User: A phenylalanine on a loop of this target, a PorT family protein from a Sphingobacteriales bacterium, meets several helices of the starting minibinder. What improves a design against this site?

Target: MKKIINSLAVLFILITGLQAQSPRIGFNAGVLLSKYKMTEQNVTVSSDNRVGFNAGIMADVPVGKDFSFQPGLSFLQKGGKTSESFFGATISSTTSLNYLELPLNFVYKIKSKTGSFLIGAGPCMSYALSGKNKVTDGSGNTESHNIKFGSSDSSDLKRFEFSGNILAGYEFAGGFFASINYNIGLSNLDPQGGTKAKNYYAGLRIGYLLPMKGKKK

Starting binder: DSYSRYYFKFFFGFVVLSRLLNDDKYEERGKKLEKLYEGKSEKIKEKFRKKIFELVEIVIEKIHDKEELEKDIEETLDEMEEILEEDE

Backbone model:
């Protein structure tokens, strides 16, 4: 027991020693285009994009030479739109989904004169806060339903989402950054399991990483 | 009410129905229905739109049985024409 505890303590010290540079805290905000896709019986359909927003906090934790771990916590709006005409009858649907997103990105930084290029990827977990589906007919009449999240037979969508994220961007020496990302839903959102349903989004973000006391760059 | 229940299945059927009805074999029938629809009262238009949701349900249930799917679509289109033709 004590030998195992001592080995874990040495491993923890070695991991913390890889962080010779100070962590930074920051925030970011951006816009995104989101859609959802569904597959049933080898037929795949995709919604139109919906414009959404994100805002959040993040950390930049150096974990090796030129590598950082960037966990974050963001409010994020996903969804999608569709509009179809059937013999002159137009029916439109807008889905709005509010998530709390936890991206866990690993970022490689390529130094340049004015800052660093960023290339990264990582898993991402999301927790649904609220959602609404709005259906509008051609006369402007609108019916809205609050989306019920859960895993029961009466649920509309699952509350948790697992996704993958890739990003590229640029961080200026002063701590400002801009990036693009593409987020690919990996878990099925359909609580009944009869279809495969997934969210996708592309985002453009800006942010700022605060300098930490005693850090020299 | 009901068309937000089973949210993803309804969306799937909605888009697939749009693809099916944009086939050349429905072009002439579709033009007829479109002309009739534009001139109708909102109450009749609402009845017509309810039939569209019935077609979505048919697609969801029968997407993998082409013969039965096509049969039920044709029957429902006949009912939709009757809705538009009876209320002058």
């Amino acid at each position: 027991m004590k030998k195992i505890i001592n080995s874990l303590a040495v491993l923890f010290i070695l991991i913390t020693g890889l962080q010779a540079q100070s962590p930074r805290i920051g925030f970011n905000a951006g816009v995104l285009l989101s859609k959802y896709k569904m597959t049933e019986q080898n037929v795949t359909v995709s919604s139109d994009n919906r414009v959404g927003f994100n805002a959040g906090i993040m950390a930049d934790v150096p974990v090796g030479k030129d590598f950082s771990f960037q966990p974050g916590l963001s409010f994020l709006q996903k969804g999608g739109k569709t509009s179809e005409s059937f013999f002159g009858a137009t029916i439109s649907s807008t889905t709005s989904l509010n998530y709390l997103e936890l991206p866990l990105n690993f970022v490689y930084k390529i130094k340049s004169k004015t800052g660093s290029f960023l290339i990264g990827a990582g898993p991402c977990m999301s927790y649904a806060l609220s959602g609404k589906n709005k259906v509008t007919d051609g006369s402007g009449n609108t019916e809205s339903h609050n989306i019920k999240f859960g895993s029961s037979d009466s649920s509309d969508l699952k509350r948790f989402e697992f996704s993958g994220n890739i990003l590229a961007g640029y961080e200026f020496a002063g701590g400002f950054f801009a990036s693009i990302n593409y987020n690919i839903g990996l878990s099925n959102l359909d609580p009944q399991g009869g279809t495969k349903a997934k969210n996708y989004y592309a985002g453009l973000r800006i942010g700022y990483l605060l300098p930490m006391k005693g850090k020299k760059k | 009410d009901s068309y937000s229940r089973y949210y993803f299945k309804f969306f799937f059927g909605f888009v697939v129905l749009s693809r099916l009805l944009n086939d050349d074999k429905y072009e002439e029938r579709g033009k007829k229905l479109e002309k009739l629809y534009e001139g109708k009262s909102e109450k009749i238009k609402e009845k017509f739109r309810k039939k569209i949701f019935e077609l979505v349900e048919i697609v969801i249930e029968k997407i993998h049985d082409k013969e039965e799917l096509e049969k039920d679509i044709e029957e429902t289109l006949d009912e939709m024409e009757e809705i538009l033709e009876e209320d002058e």

Model: That residue is target F87, beside a surface made mostly of strands. All structures and binding outcomes here are computed, with no experiment behind them. Each variant is compared with the template, the best design so far.

User: What happens with L to Y at binder position 17 and I to L at 52?

Model: The modelled interaction gets much weaker. Binder L17 and I52 both rest against target F86, and I52 also reaches target I91. The variant has no reliable pose, so a disturbed hydrophobic fit is only a guess.

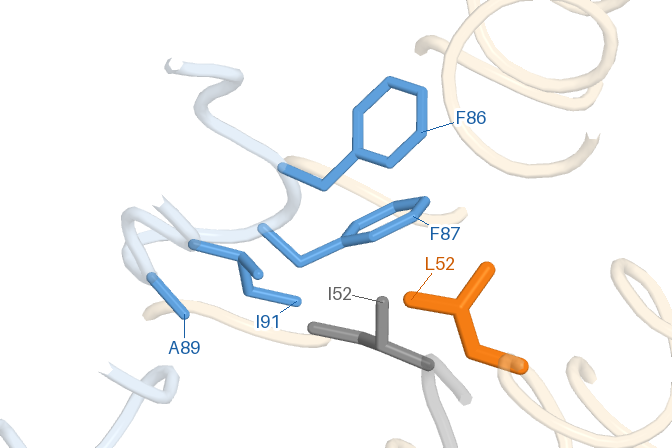
I52L near target F86, F87, A89 and I91, with the old side chain gray, the new one orange and target residues blue. Here and below, any dashes link polar atoms that lie close in one sampled model; a bond that most other predictions lack is treated as absent in the text.

User: And L to D at 33 with R to P at 49?

Model: This is expected to be a weaker binder, and its placement is uncertain. Aspartate puts a charge where leucine covers target F87. Proline removes a salt bridge to target D137 and may disrupt the third helix.

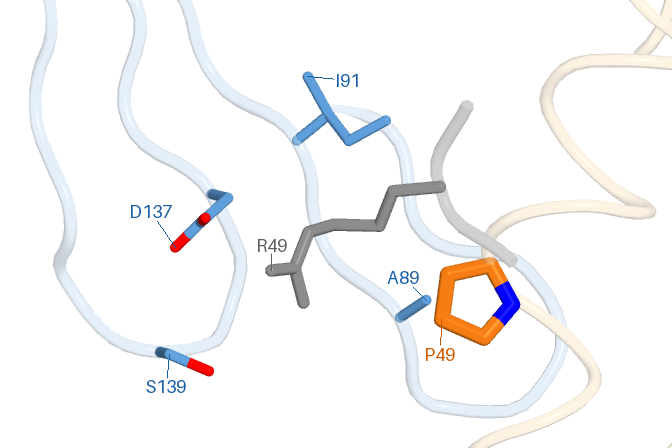
R49P near target A89, I91, D137 and S139.

User: What about F to K at 12, V to W at 15 and L to Y at 21?

Model: Predicted binding weakens sharply. In the template, binder F12 and V15 share target V45, while L21 lies against target F86 and F87. Added charge or bulk may spoil these nonpolar contacts, but no dependable pose emerges to show it.

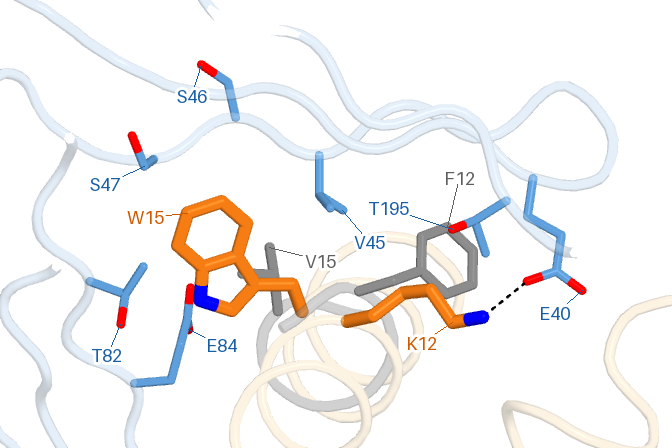
F12K and V15W near target E40, V45 and T82.

User: Take Y to F at 7, F to L at 8 and S to K at 18.

Model: The modelled interaction gets stronger, making this the template. Binder F7 gives up tyrosine's hydrogen bonds to target Y36 and T95 and settles against target S93 and V135. The smaller L8 retains only target Y36. Binder K18 replaces a hydrogen bond to target E84 with a salt bridge and also bonds to the target's S85 backbone. That pairing plausibly helps, though no mutation is isolated.

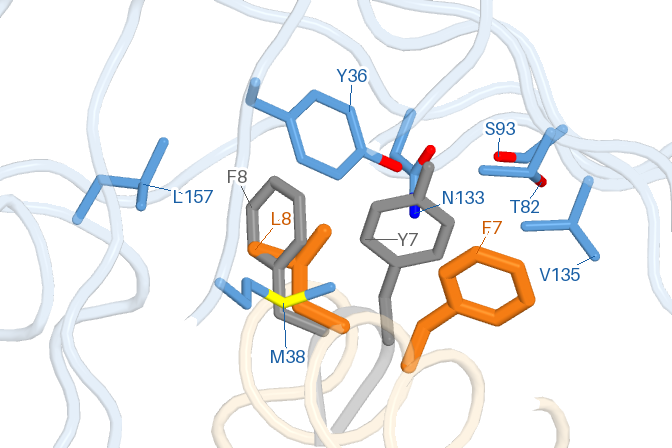
Y7F and F8L near target Y36, S93 and V135, with the old binder overlaid on the new pose.

User: How about F to V at 10, F to Y at 12 and L to N at 21?

Model: A much weaker binder is expected. The pose shifts, and binder position 10 moves from target I91 to V135. Binder Y12 hydrogen-bonds to target E40 but leaves M38 and V45, while binder N21 trades target F86 for bonds to E84 and S85. The new polar contacts apparently cannot replace the nonpolar ones.

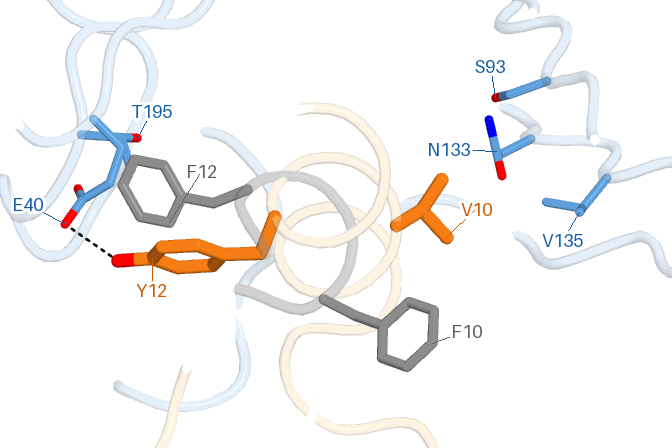
F12Y and F10V near target E40, V135 and T195, with the old binder overlaid.

User: What of F to M at 14 and R to W at 19?

Model: The modelled interaction is about unchanged, so the template stays. In a shifted pose, binder M14 keeps target E84 and I91 and adds T82, but leaves F86. Binder W19 loses arginine's hydrogen bond to the target's T44 backbone and finds no stable partner. The mutations could be neutral or could cancel out.

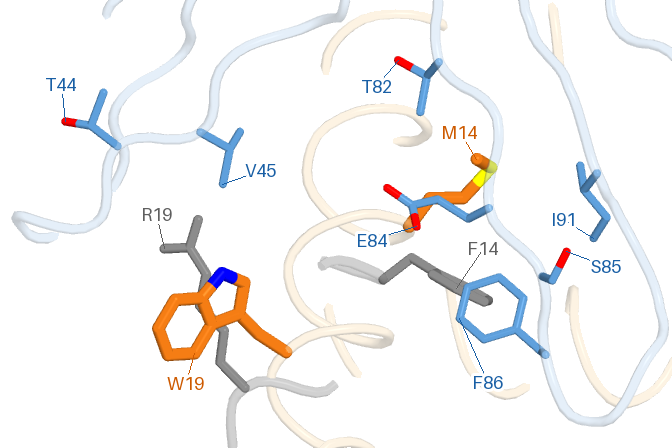
F14M and R19W near target T44, T82, E84 and I91.

User: And L to I at 33 with Y to E at 37?

Model: Here the modelled interaction weakens. Binder I33 still touches target F87, but E37 loses tyrosine's contact with that residue and the hydrogen bond to its backbone. Removing the ring may be the cost, although the pose also moves.

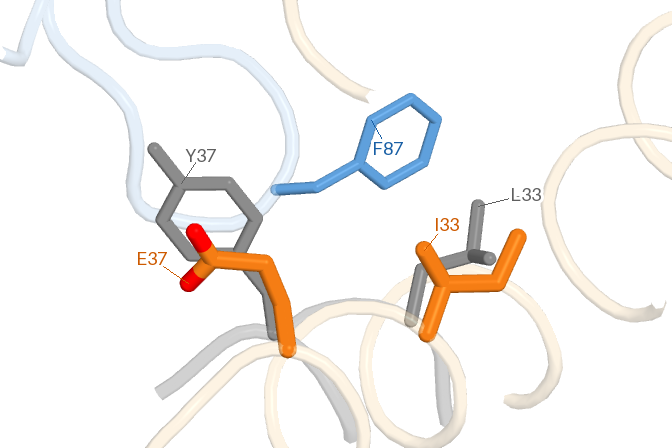
Y37E and L33I near target F87, with the old binder overlaid.

User: Suppose K goes to L at 18 and F to I at 48.

Model: That is expected to be a weaker binder. As the pose shifts, binder L18 lies against target E84 and I91, unable to make lysine's salt bridge or hydrogen bond. Binder I48 loses hold of target F87. Either loss could matter.

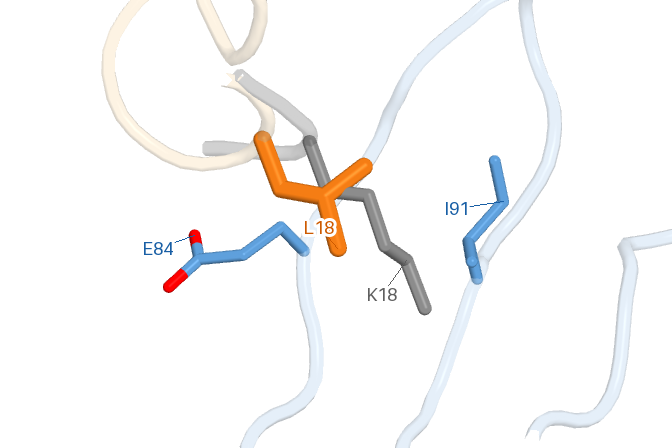
K18L near target E84 and I91, with the old binder overlaid.

User: What about F to M at 14 again, with R to Y at 49?

Model: The modelled interaction strengthens, and both mutations enter the template. The pose adjusts, with binder M14 against target T82, E84, F86 and I91. Where binder R49 only rests on target G88 and A89, tyrosine spans target A89, I91, D137 and G138 and hydrogen-bonds to the backbone of T90 and G138. Its ring and hydroxyl seem well suited here, but M14 may contribute too.

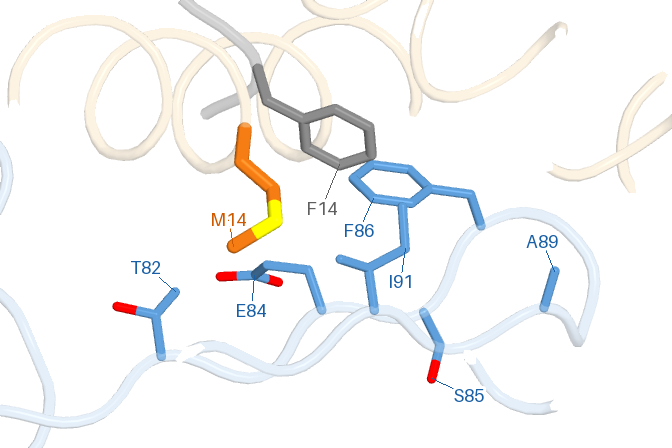
F14M near target T82, E84, F86 and I91.

User: Consider K to N at 9, L to Q at 33 and F to Y at 48.

Model: Predicted binding holds roughly level, and the template is kept. Binder N9 loses the salt bridge to target E40, Q33 still contacts target F87, and Y48 keeps target A89 but not F87. Fresh contacts with target D156, G88 and T90 may compensate.

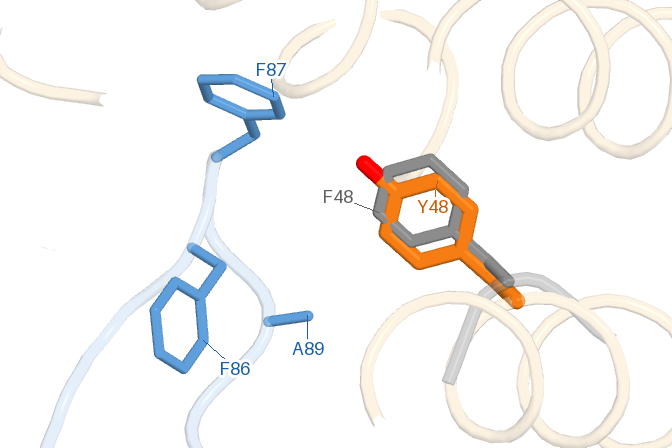
F48Y near target F86, F87 and A89.

User: And L to V at 8 with F to N at 11?

Model: This is expected to be a stronger binder and becomes the template. Binder F11 lies across target Y36, M38, V45 and T82. Asparagine covers less, but hydrogen-bonds to target Y36 and S93. Binder V8 leaves target M38 and sits against D156 and L157, while binder S4 gains a hydrogen bond to target D156. Smaller side chains may seat this helix better.

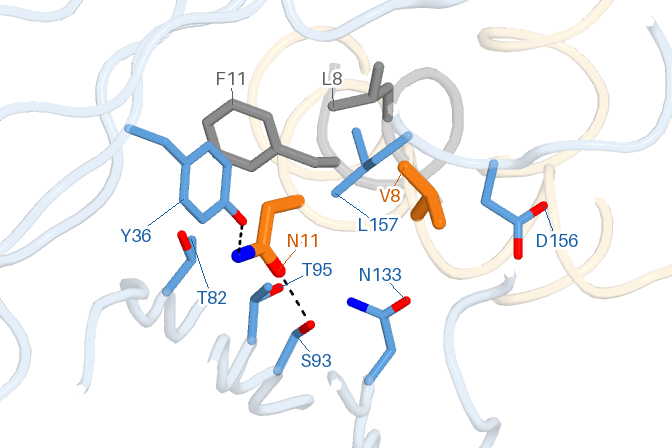
F11N and L8V near target Y36, S93, D156 and L157.

User: What about K to P at 18, L to F at 33 and E to D at 34?

Model: The modelled interaction becomes far weaker. Binder P18 stays near target E84 and F86, but loses the bond to the S85 backbone and probably strains its helix. Binder F33 keeps target F87, which the shorter D34 only grazes.

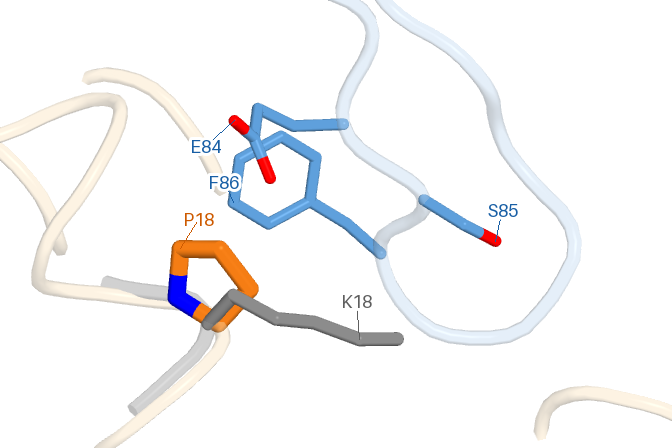
K18P near target E84, S85 and F86.

User: How does V to F at 8 fare with G to F at 30 and E to K at 34?

Model: Much weaker binding is predicted. Binder F8 reaches target M38, L189 and A197 but leaves D156, and binder S4 loses its bond to that aspartate. Binder F30 and K34 both touch target F87. Bulk at 8 may displace the helix, though the contacts alone do not explain so large a drop.

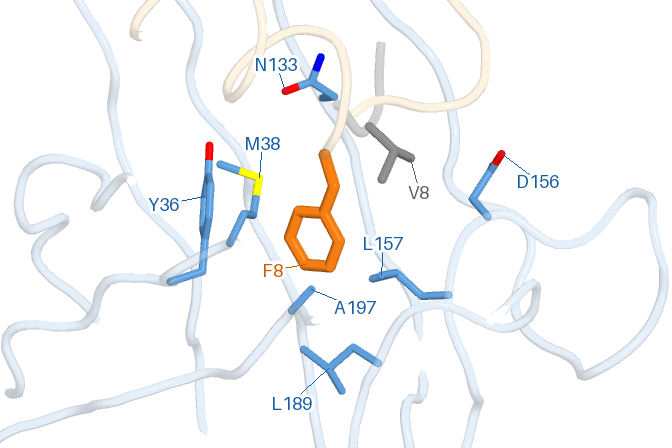
V8F near target M38, D156, L157, L189 and A197.

User: And S to P at 4, K to P at 9 and N to F at 11?

Model: The variant is expected to be a far weaker binder. The prolines remove serine's bond to target D156 and lysine's bonds to target E40 and T195, and may distort the first helix. Binder F11 regains its broad contact but forfeits the hydrogen bonds to target Y36 and S93.

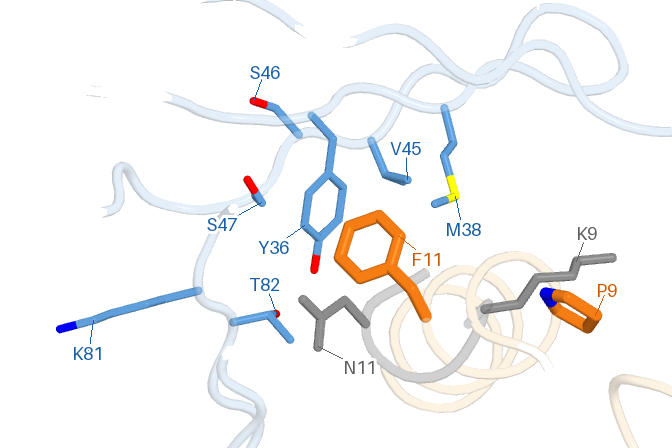
N11F and K9P near target Y36, M38, V45 and T82.

User: What about S to P at 4 with E to G at 34?

Model: The modelled interaction gets much weaker. Binder P4 again loses target D156, and G34, lacking a side chain, scarcely reaches target F87. Both residues tend to destabilize helices, so either could be responsible.

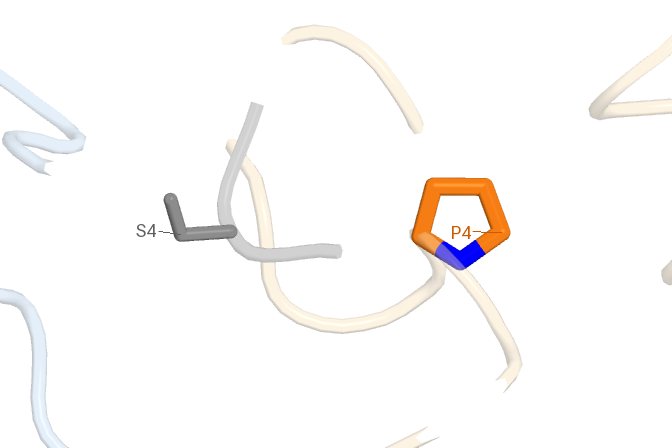
S4P, with the old binder overlaid and no target residue close enough to draw.

User: Which design comes out best?

Model: The template carrying F7, V8, N11, M14, K18 and Y49. It is expected to be a much stronger binder than the start.

Final binder: DSYSRYFVKFNFGMVVLKRLLNDDKYEERGKKLEKLYEGKSEKIKEKFYKKIFELVEIVIEKIHDKEELEKDIEETLDEMEEILEEDE

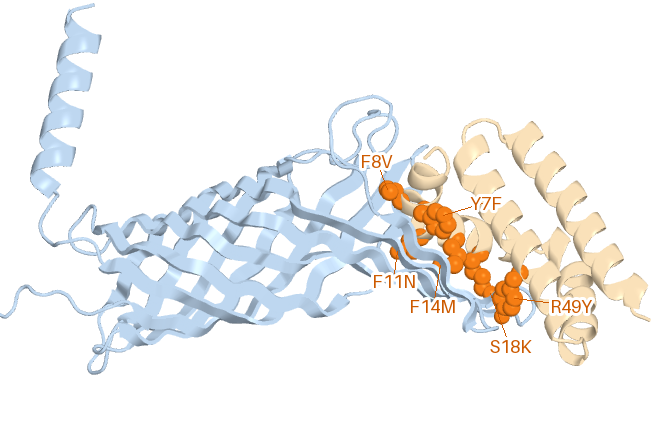
The whole final complex, target pale blue and binder pale orange, with side chains that differ from the start as orange spheres.

User: So what does this target want?

Model: The predictions favor hydrophobic cover for target F86, F87 and I91, supplied by binder L17, L21, F48 and I52, with flexible M14 alongside. Binder Y37 and the long side chain of E34 flank the same loop, while position 33 can accept glutamine. Binder F12 covers target M38 and V45, and F7 and F10 cover target V135.

They also favor a small residue at binder position 8 and well-placed polar groups: S4 for target D156, N11 for target Y36 and S93, K18 for target E84 and S85, and Y49 for the backbone of target T90 and G138.

They disfavor helix prolines, phenylalanine at binder positions 8 and 11, and replacing F12, L21 or E34. Since the mutations come in groups, each single-position preference remains an inference.